The starting design is an antibody Fv modelled against the response regulatory domain of PRR73, a two-component response regulator-like protein from rice (Oryza sativa subsp. indica).

Target sequence: RVLLVENDDSTRQVVSALLRKCCYEVIPAENGLHAWQCLEDLQNHIDLVLTEVVMPRLSGIGLLSKITSHKICKDIPVIMMSSNDSMGTVFKCLSKGAVDFLVKPIRKNELKNLWQHVW

Starting design: VH: QVQLQQSGPRLVRPSQTLSLTCAISGDSVFSFTLAWSWIRQSPSRGLEWLGRTYFSSGWKDDYAVSVKSRITVNPDTSRNQFTLQLNSVTPEDTALYYCARSLGFPSRGLGVFDYWGQGTLVTVSS VL: QSALTQPASVSGSPGQSITISCTGTSSDIGGYNYVSWYQQHPDKAPKVLLYEVSERMSGVSSRFSGSKSGNTASLTISGLQAEDQADYHCSSYDSSNGVVFGGGTKLTVL

Structure prediction before any mutation:
Amino acid sequence: RVLLVENDDSTRQVVSALLRKCCYEVIPAENGLHAWQCLEDLQNHIDLVLTEVVMPRLSGIGLLSKITSHKICKDIPVIMMSSNDSMGTVFKCLSKGAVDFLVKPIRKNELKNLWQHVW
Amino acid sequence: QVQLQQSGPRLVRPSQTLSLTCAISGDSVFSFTLAWSWIRQSPSRGLEWLGRTYFSSGWKDDYAVSVKSRITVNPDTSRNQFTLQLNSVTPEDTALYYCARSLGFPSRGLGVFDYWGQGTLVTVSS
Amino acid sequence: QSALTQPASVSGSPGQSITISCTGTSSDIGGYNYVSWYQQHPDKAPKVLLYEVSERMSGVSSRFSGSKSGNTASLTISGLQAEDQADYHCSSYDSSNGVVFGGGTKLTVL
Repeated sequence: RVLLVENDDSTRQVVSALLRKCCYEVIPAENGLHAWQCLEDLQNHIDLVLTEVVMPRLSGIGLLSKITSHKICKDIPVIMMSSNDSMGTVFKCLSKGAVDFLVKPIRKNELKNLWQHVW
Repeated sequence: QVQLQQSGPRLVRPSQTLSLTCAISGDSVFSFTLAWSWIRQSPSRGLEWLGRTYFSSGWKDDYAVSVKSRITVNPDTSRNQFTLQLNSVTPEDTALYYCARSLGFPSRGLGVFDYWGQGTLVTVSS
Repeated sequence: QSALTQPASVSGSPGQSITISCTGTSSDIGGYNYVSWYQQHPDKAPKVLLYEVSERMSGVSSRFSGSKSGNTASLTISGLQAEDQADYHCSSYDSSNGVVFGGGTKLTVL
């Protein structure tokens, strides 16, 4: 089950559809605060978080920090996605505990291989 | 938290194949943005990048021209490791061998190795 | 093809600033902004200090700074400390060879 965190409505819908076509169960979230609420409910059984880096209110990096600091959620793999592929941004995400980084636009082949981070 | 742990023989005879393994902990060898390299160091040549493996629509590799005909770098996702094979070694291949992590694409990140293994001194001698 | 040229050694006293040069060609340092610098203590693996000419890796002291002009990149260490005694390597992306390294510079703190 994938928690997809993306504030842009059309991107969220496209990526959700691609994930479902790859046979993932998807919980979409519109922002980092909604995503955190989903994670705090442990009955959601979230196996992986795929989040945009820059979002209003609670950013993807802010969400990553909350996940990695949480006693129960800290083991959930977090993959960042962004249209910004600067080396500084990638290194920052990885240093904060992200397991991977995807550059937008997200392609189906990349999503087919997400499972390699879950196991 | 990320750690690269090397293993393999320290003595190899000329004409044999040098094989080294780099086991990864705290990270995954599979990555859309990372690459896994082998680099060697000798007093006469300094640091020498040998090659890498990375994932981009399938597993890809890049090898230095000087060793391209003899080198293979393979990922192993099931063991979370990657390997070096260097065929037909000569005493000129005697060096301290490192595995290292970098960005896989775009190529601008290739020369930024942020995590290194501990090094394996390999001697090629009869 | 292109080899990056570094001085074999430099020295300085504690508190001083020193600069290590790294000279290449238009196919590497001159053509791209992908210069990295590594510190290597005896019997240890290199540790990246800077990337993209002047960007410090997380946790690296601001005493380390980088620049380039034409085909020459420079690493400057200010406020020299005993622990800075090490070998320093530059690297660059090269259009033909992927990654090329300099020959290394031994820094002695007097």

Residues are numbered sequentially along each chain, not by an antibody scheme. Every structure and binding outcome here comes from computation rather than experiment.

The binder covers two neighboring patches. In CDR-H1, heavy Phe30, Ser31, Phe32 and Thr33 lie against target Asp100 to Leu102 and the helix carrying Glu110 to His117. Heavy Leu103 and Val112 of CDR-H3 join light Tyr51 around target Met87 and Phe91 on another helix, while heavy Arg108 forms a salt bridge with target Asp85.

## Variant 1: heavy Phe30Thr

With heavy Phe30Thr in place, the binder is predicted to fall far short of the running best, here the starting design. The phenyl ring lies against target Asn113, Gln116 and His117, a span threonine is probably too short to cover. The variant has no reliable pose in which to check this.

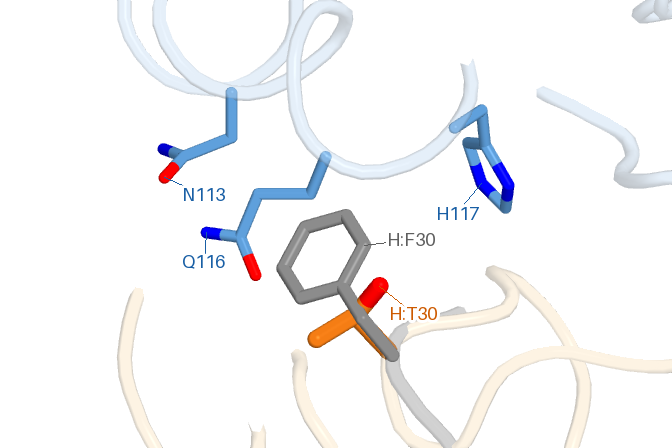
Heavy Phe30Thr laid onto the earlier pose, with the old side chain gray, the new one orange, and target Asn113, Gln116 and His117 blue. These views use one predicted model apiece and draw its polar contacts as dashes; the text goes by what most predictions agree on, which may be fewer bonds.

## Variant 2: heavy Phe32Arg

Bearing heavy Phe32Arg, the binder is expected to bind far less strongly. Phenylalanine contacts target Asp100, Leu102, Glu110, Asn113 and Leu114, and its backbone hydrogen-bonds to Asp100. The variant cannot be placed confidently, but a charged group plausibly suits this partly hydrophobic site poorly.

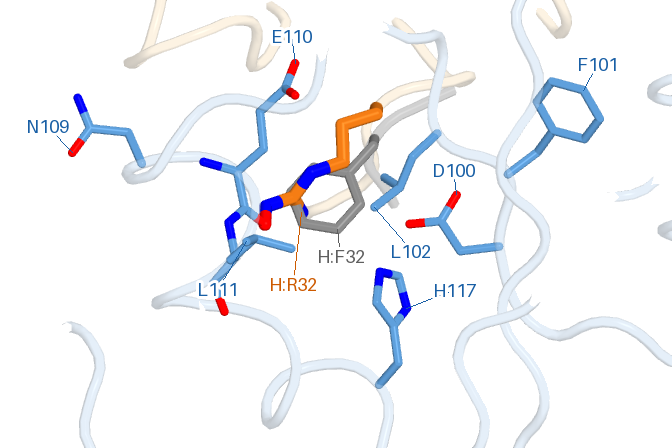
Heavy Phe32Arg with target residues including Asp100, Leu102 and Glu110.

## Variant 3: heavy Phe30Ser

For heavy Phe30Ser, the computed call is far worse. Again no dependable pose emerges. Serine is even smaller than threonine and presumably also forfeits the ring's packing along the target helix.

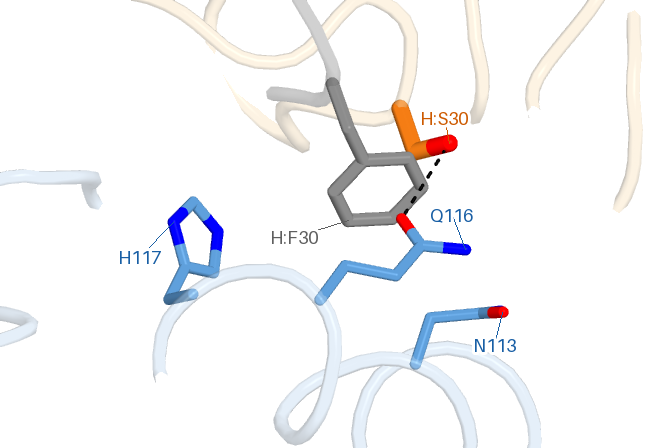
Heavy Phe30Ser with target Asn113, Gln116 and His117.

## Variant 4: heavy Ser31Asn

The predicted binding outlook for heavy Ser31Asn is strongly negative. Serine hydrogen-bonds to target Asp100. Asparagine can also donate hydrogen bonds, but its longer side chain may not fit the same geometry; its placement is too uncertain to tell.

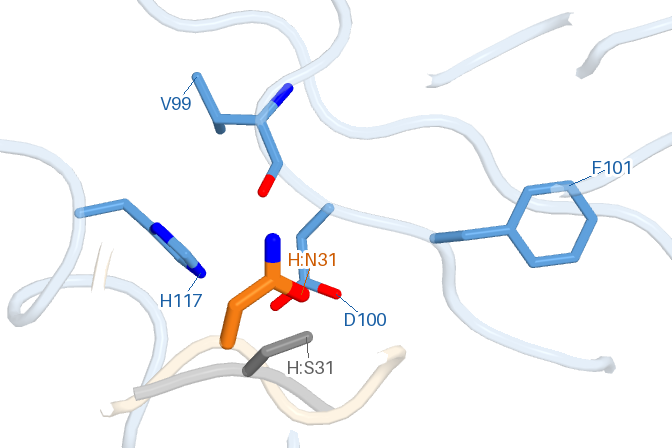
Heavy Ser31Asn laid onto the earlier pose, with target Val99, Asp100, Phe101 and His117.

## Variant 5: heavy Thr33Lys

When modelled, heavy Thr33Lys hurts binding severely. Threonine rests against target Phe101, where a long, charged side chain is probably hard to accommodate. No trustworthy pose shows what lysine does instead.

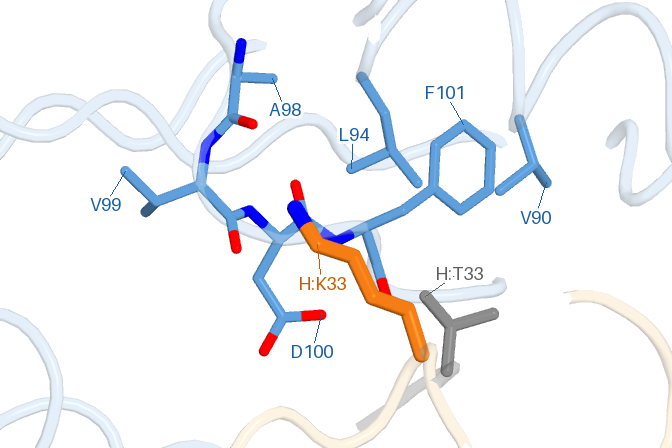
Heavy Thr33Lys laid onto the earlier pose, with target residues including Val90, Leu94 and Phe101.

## Variant 6: heavy Phe30Gln

With heavy Phe30Gln in place, the binder is predicted to underperform the running best by a wide margin. Its pose is unresolved. Glutamine reaches farther than serine or threonine, so length alone seems unable to replace a flat, nonpolar ring. The starting design remains the running best.

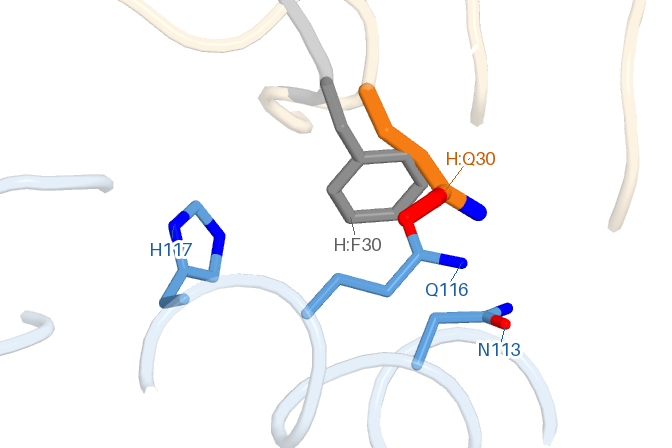
Heavy Phe30Gln with target Asn113, Gln116 and His117.

## Variant 7: heavy Leu103Val

Bearing heavy Leu103Val, the binder is predicted to bind more strongly. Valine keeps leucine's contacts with target Met87 and Phe91 and adds Leu94, although heavy Phe32 loses touch with target Asn113. The shorter, beta-branched side chain may nest better against this hydrophobic helix face. The edit is carried forward.

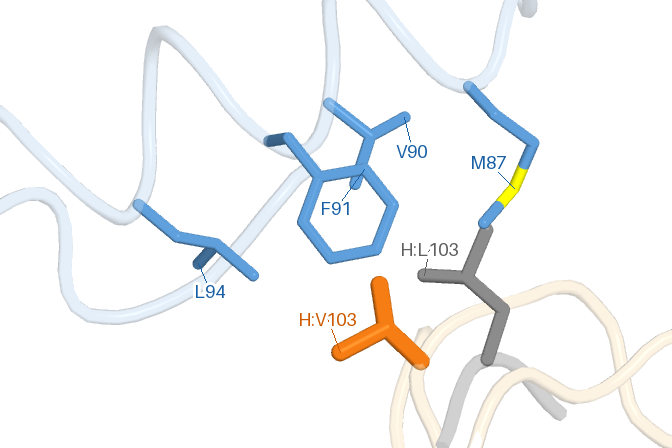
Heavy Leu103Val with target Met87, Val90, Phe91 and Leu94.

## Variant 8: heavy Thr33Val

For heavy Thr33Val, the computed call is better. In the running best, threonine touches target Phe101 and hydrogen-bonds to Asp100. Valine has nearly the same shape, with a methyl replacing the hydroxyl. It gives up the hydrogen bond, keeps Phe101 and gains target Val90, suggesting that nonpolar packing is worth more here. This edit joins heavy Leu103Val in the running best.

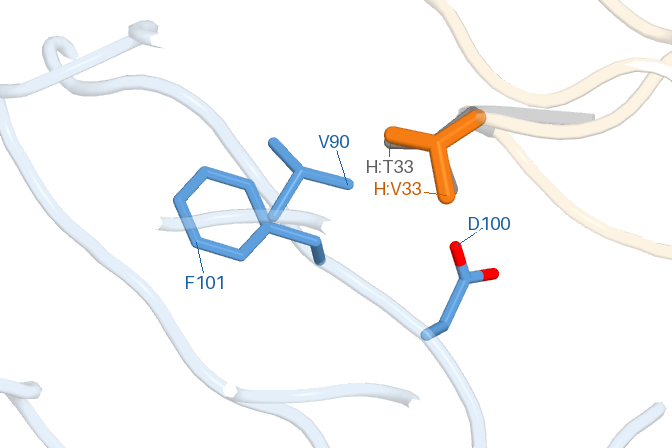
Heavy Thr33Val with target Val90, Asp100 and Phe101.

## Variant 9: heavy Phe32Arg

On this updated background, the predicted outlook for heavy Phe32Arg is strongly negative. Arginine retains the backbone hydrogen bond to target Asp100 and the contacts with Leu102 and Glu110. It even adds a salt bridge to Asp100 and a hydrogen bond to the backbone of Glu110. These probably cannot repay the loss of the ring and the cost of stripping water from a charge.

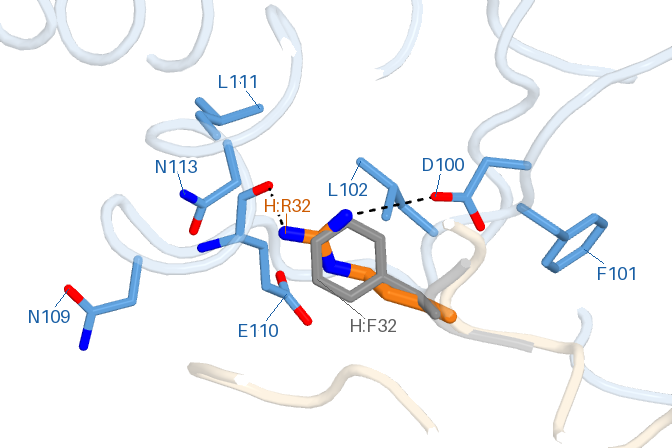
Heavy Phe32Arg with target residues including Asp100, Leu102, Glu110 and Asn113.

## Variant 10: light Tyr51Arg

When modelled, light Tyr51Arg hurts binding. At this framework position, both side chains touch target Met87 and Phe91, so the contacts alone do not explain the loss. An aromatic ring is plausibly a better partner for methionine and phenylalanine than a flexible cation.

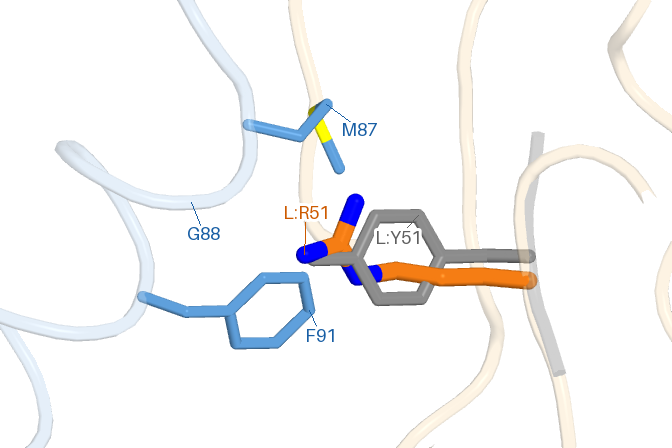
Light Tyr51Arg with target Met87, Gly88 and Phe91.

## Variant 11: heavy Ser31His

With heavy Ser31His in place, the binder is expected to trail the running best. Histidine trades serine's hydrogen bond to target Asp100 for one to the backbone of Val99, and leans against Asp100 and His117. Heavy Val33 also gains a backbone hydrogen bond to target Asp100. Together with the asparagine result, this suggests that serine's compact fit matters more than extra contacts.

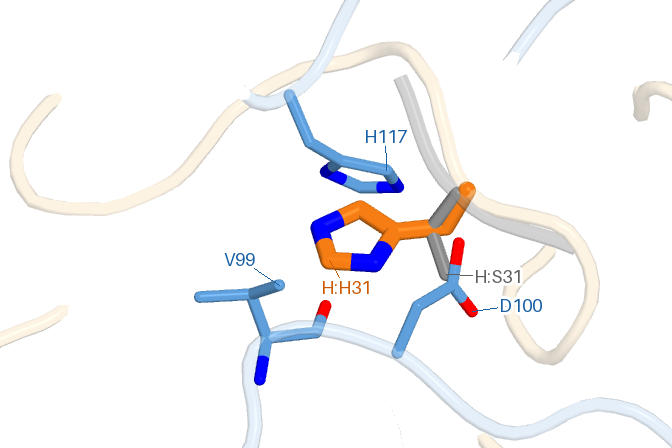
Heavy Ser31His with target Val99, Asp100 and His117.

## Variant 12: heavy Phe30Tyr

Bearing heavy Phe30Tyr, the binder is predicted to bind less strongly. The ring still covers target Asn113, Gln116 and His117, but heavy Phe55 in CDR-H2 loses its contact with Asn113. The added hydroxyl may disturb nearby packing, while the retained ring may explain why the loss is milder than with nonaromatic replacements.

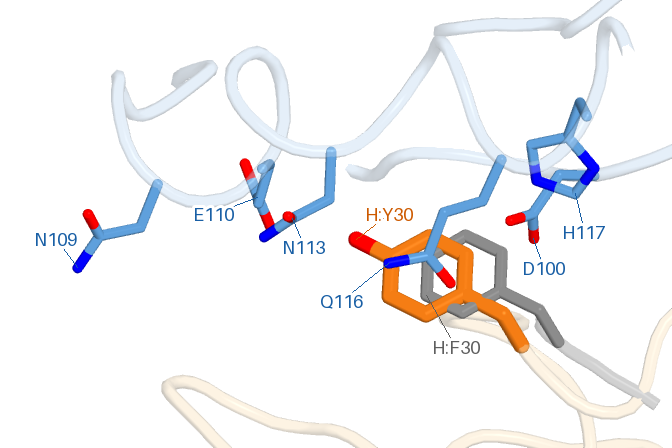
Heavy Phe30Tyr with target residues including Asn113, Gln116 and His117.

## Variant 13: light Tyr51Lys

For light Tyr51Lys, the computed call is far worse. The edit removes the ring lying against target Met87 and Phe91, and no convincing pose results. As with arginine, a flexible positive side chain seems ill suited to this nonpolar patch.

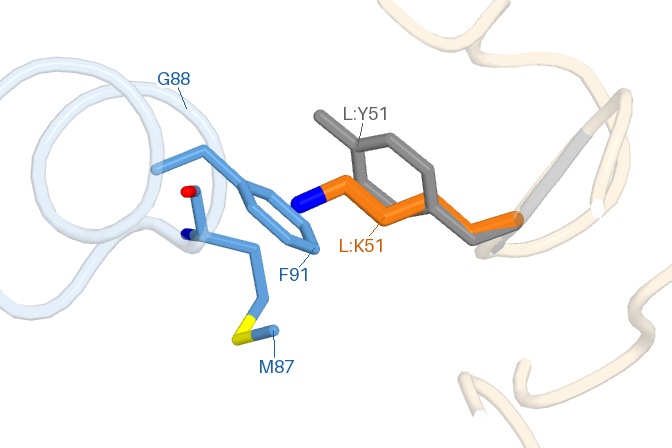
Light Tyr51Lys laid onto the earlier pose, with target Met87, Gly88 and Phe91.

## Variant 14: heavy Leu110Asp

The predicted binding outlook for heavy Leu110Asp is positive. In the running best, this CDR-H3 leucine touches target Met87, and aspartate does the same. No new hydrogen bond or salt bridge to the target appears, so the contacts leave the gain unexplained. The edit is carried forward.

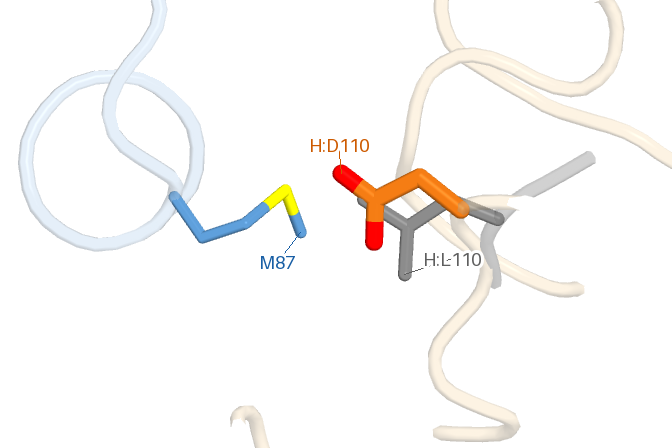
Heavy Leu110Asp with target Met87.

## Variant 15: heavy Arg108Tyr

When modelled, heavy Arg108Tyr weakens binding. Arginine forms a salt bridge with Asp85 in a target loop, whereas neutral tyrosine only grazes that residue. Losing the charge pair is the likely cause.

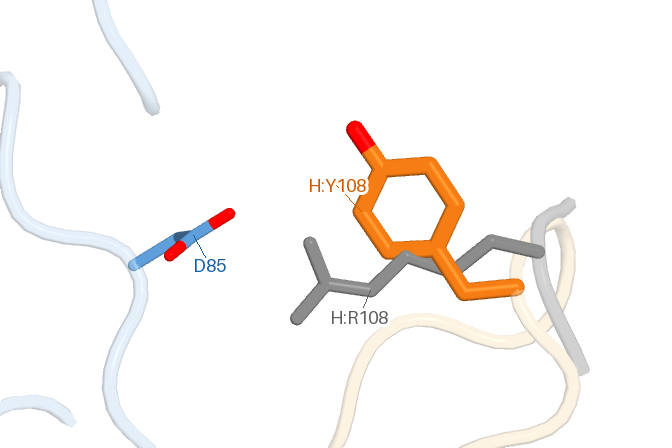
Heavy Arg108Tyr with target Asp85.

## Variant 16: heavy Val103Leu

With heavy Val103Leu restoring the starting residue, the binder is predicted to underperform the running best. Leucine keeps target Met87 and picks up Val90, but loses Phe91 and Leu94. Elsewhere, heavy Phe32 gains target Leu114 and heavy Val112 gains target Met87, while heavy Phe105 loses target Asp85. Valine is thus favored on both backgrounds, perhaps because only it engages target Leu94.

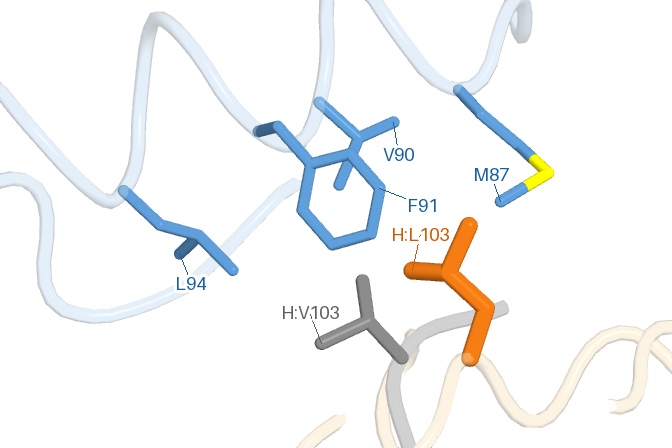
Heavy Val103Leu with target Met87, Val90, Phe91 and Leu94.

## What the target favors

The best design overall carries heavy Thr33Val, Leu103Val and Leu110Asp. It is predicted to bind far better than the start, with moderate confidence in the modelled interface.

Final design: VH: QVQLQQSGPRLVRPSQTLSLTCAISGDSVFSFVLAWSWIRQSPSRGLEWLGRTYFSSGWKDDYAVSVKSRITVNPDTSRNQFTLQLNSVTPEDTALYYCARSVGFPSRGDGVFDYWGQGTLVTVSS VL: QSALTQPASVSGSPGQSITISCTGTSSDIGGYNYVSWYQQHPDKAPKVLLYEVSERMSGVSSRFSGSKSGNTASLTISGLQAEDQADYHCSSYDSSNGVVFGGGTKLTVL

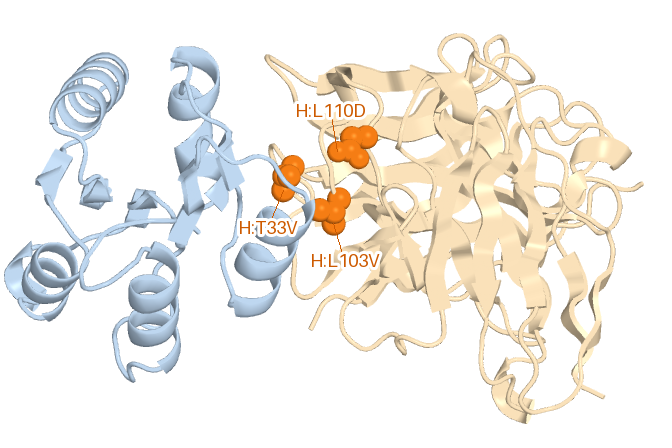
The final complex, with the target pale blue, the binder pale orange, and side chains that differ from the start as orange spheres.

Around target Asp100 and the helix bearing Asn113, the predictions favor phenylalanine at heavy 30 and 32, with a small hydrogen-bonding serine between them. Compact, nonpolar valine is preferred at heavy 33, against target Val90 and Phe101, and at heavy 103, against target Met87, Phe91 and Leu94. Aromatic light Tyr51 suits that same helix face, and positive heavy Arg108 complements target Asp85. At heavy 110, aspartate is preferred to leucine for reasons that remain unclear.

The predictions disfavor polar replacements at heavy 30, even tyrosine, as well as larger side chains at heavy 31 and leucine at heavy 103. They favor keeping the positive charge at heavy 108 and avoiding it at heavy 32, heavy 33 and light 51, where the binder meets hydrophobic target side chains.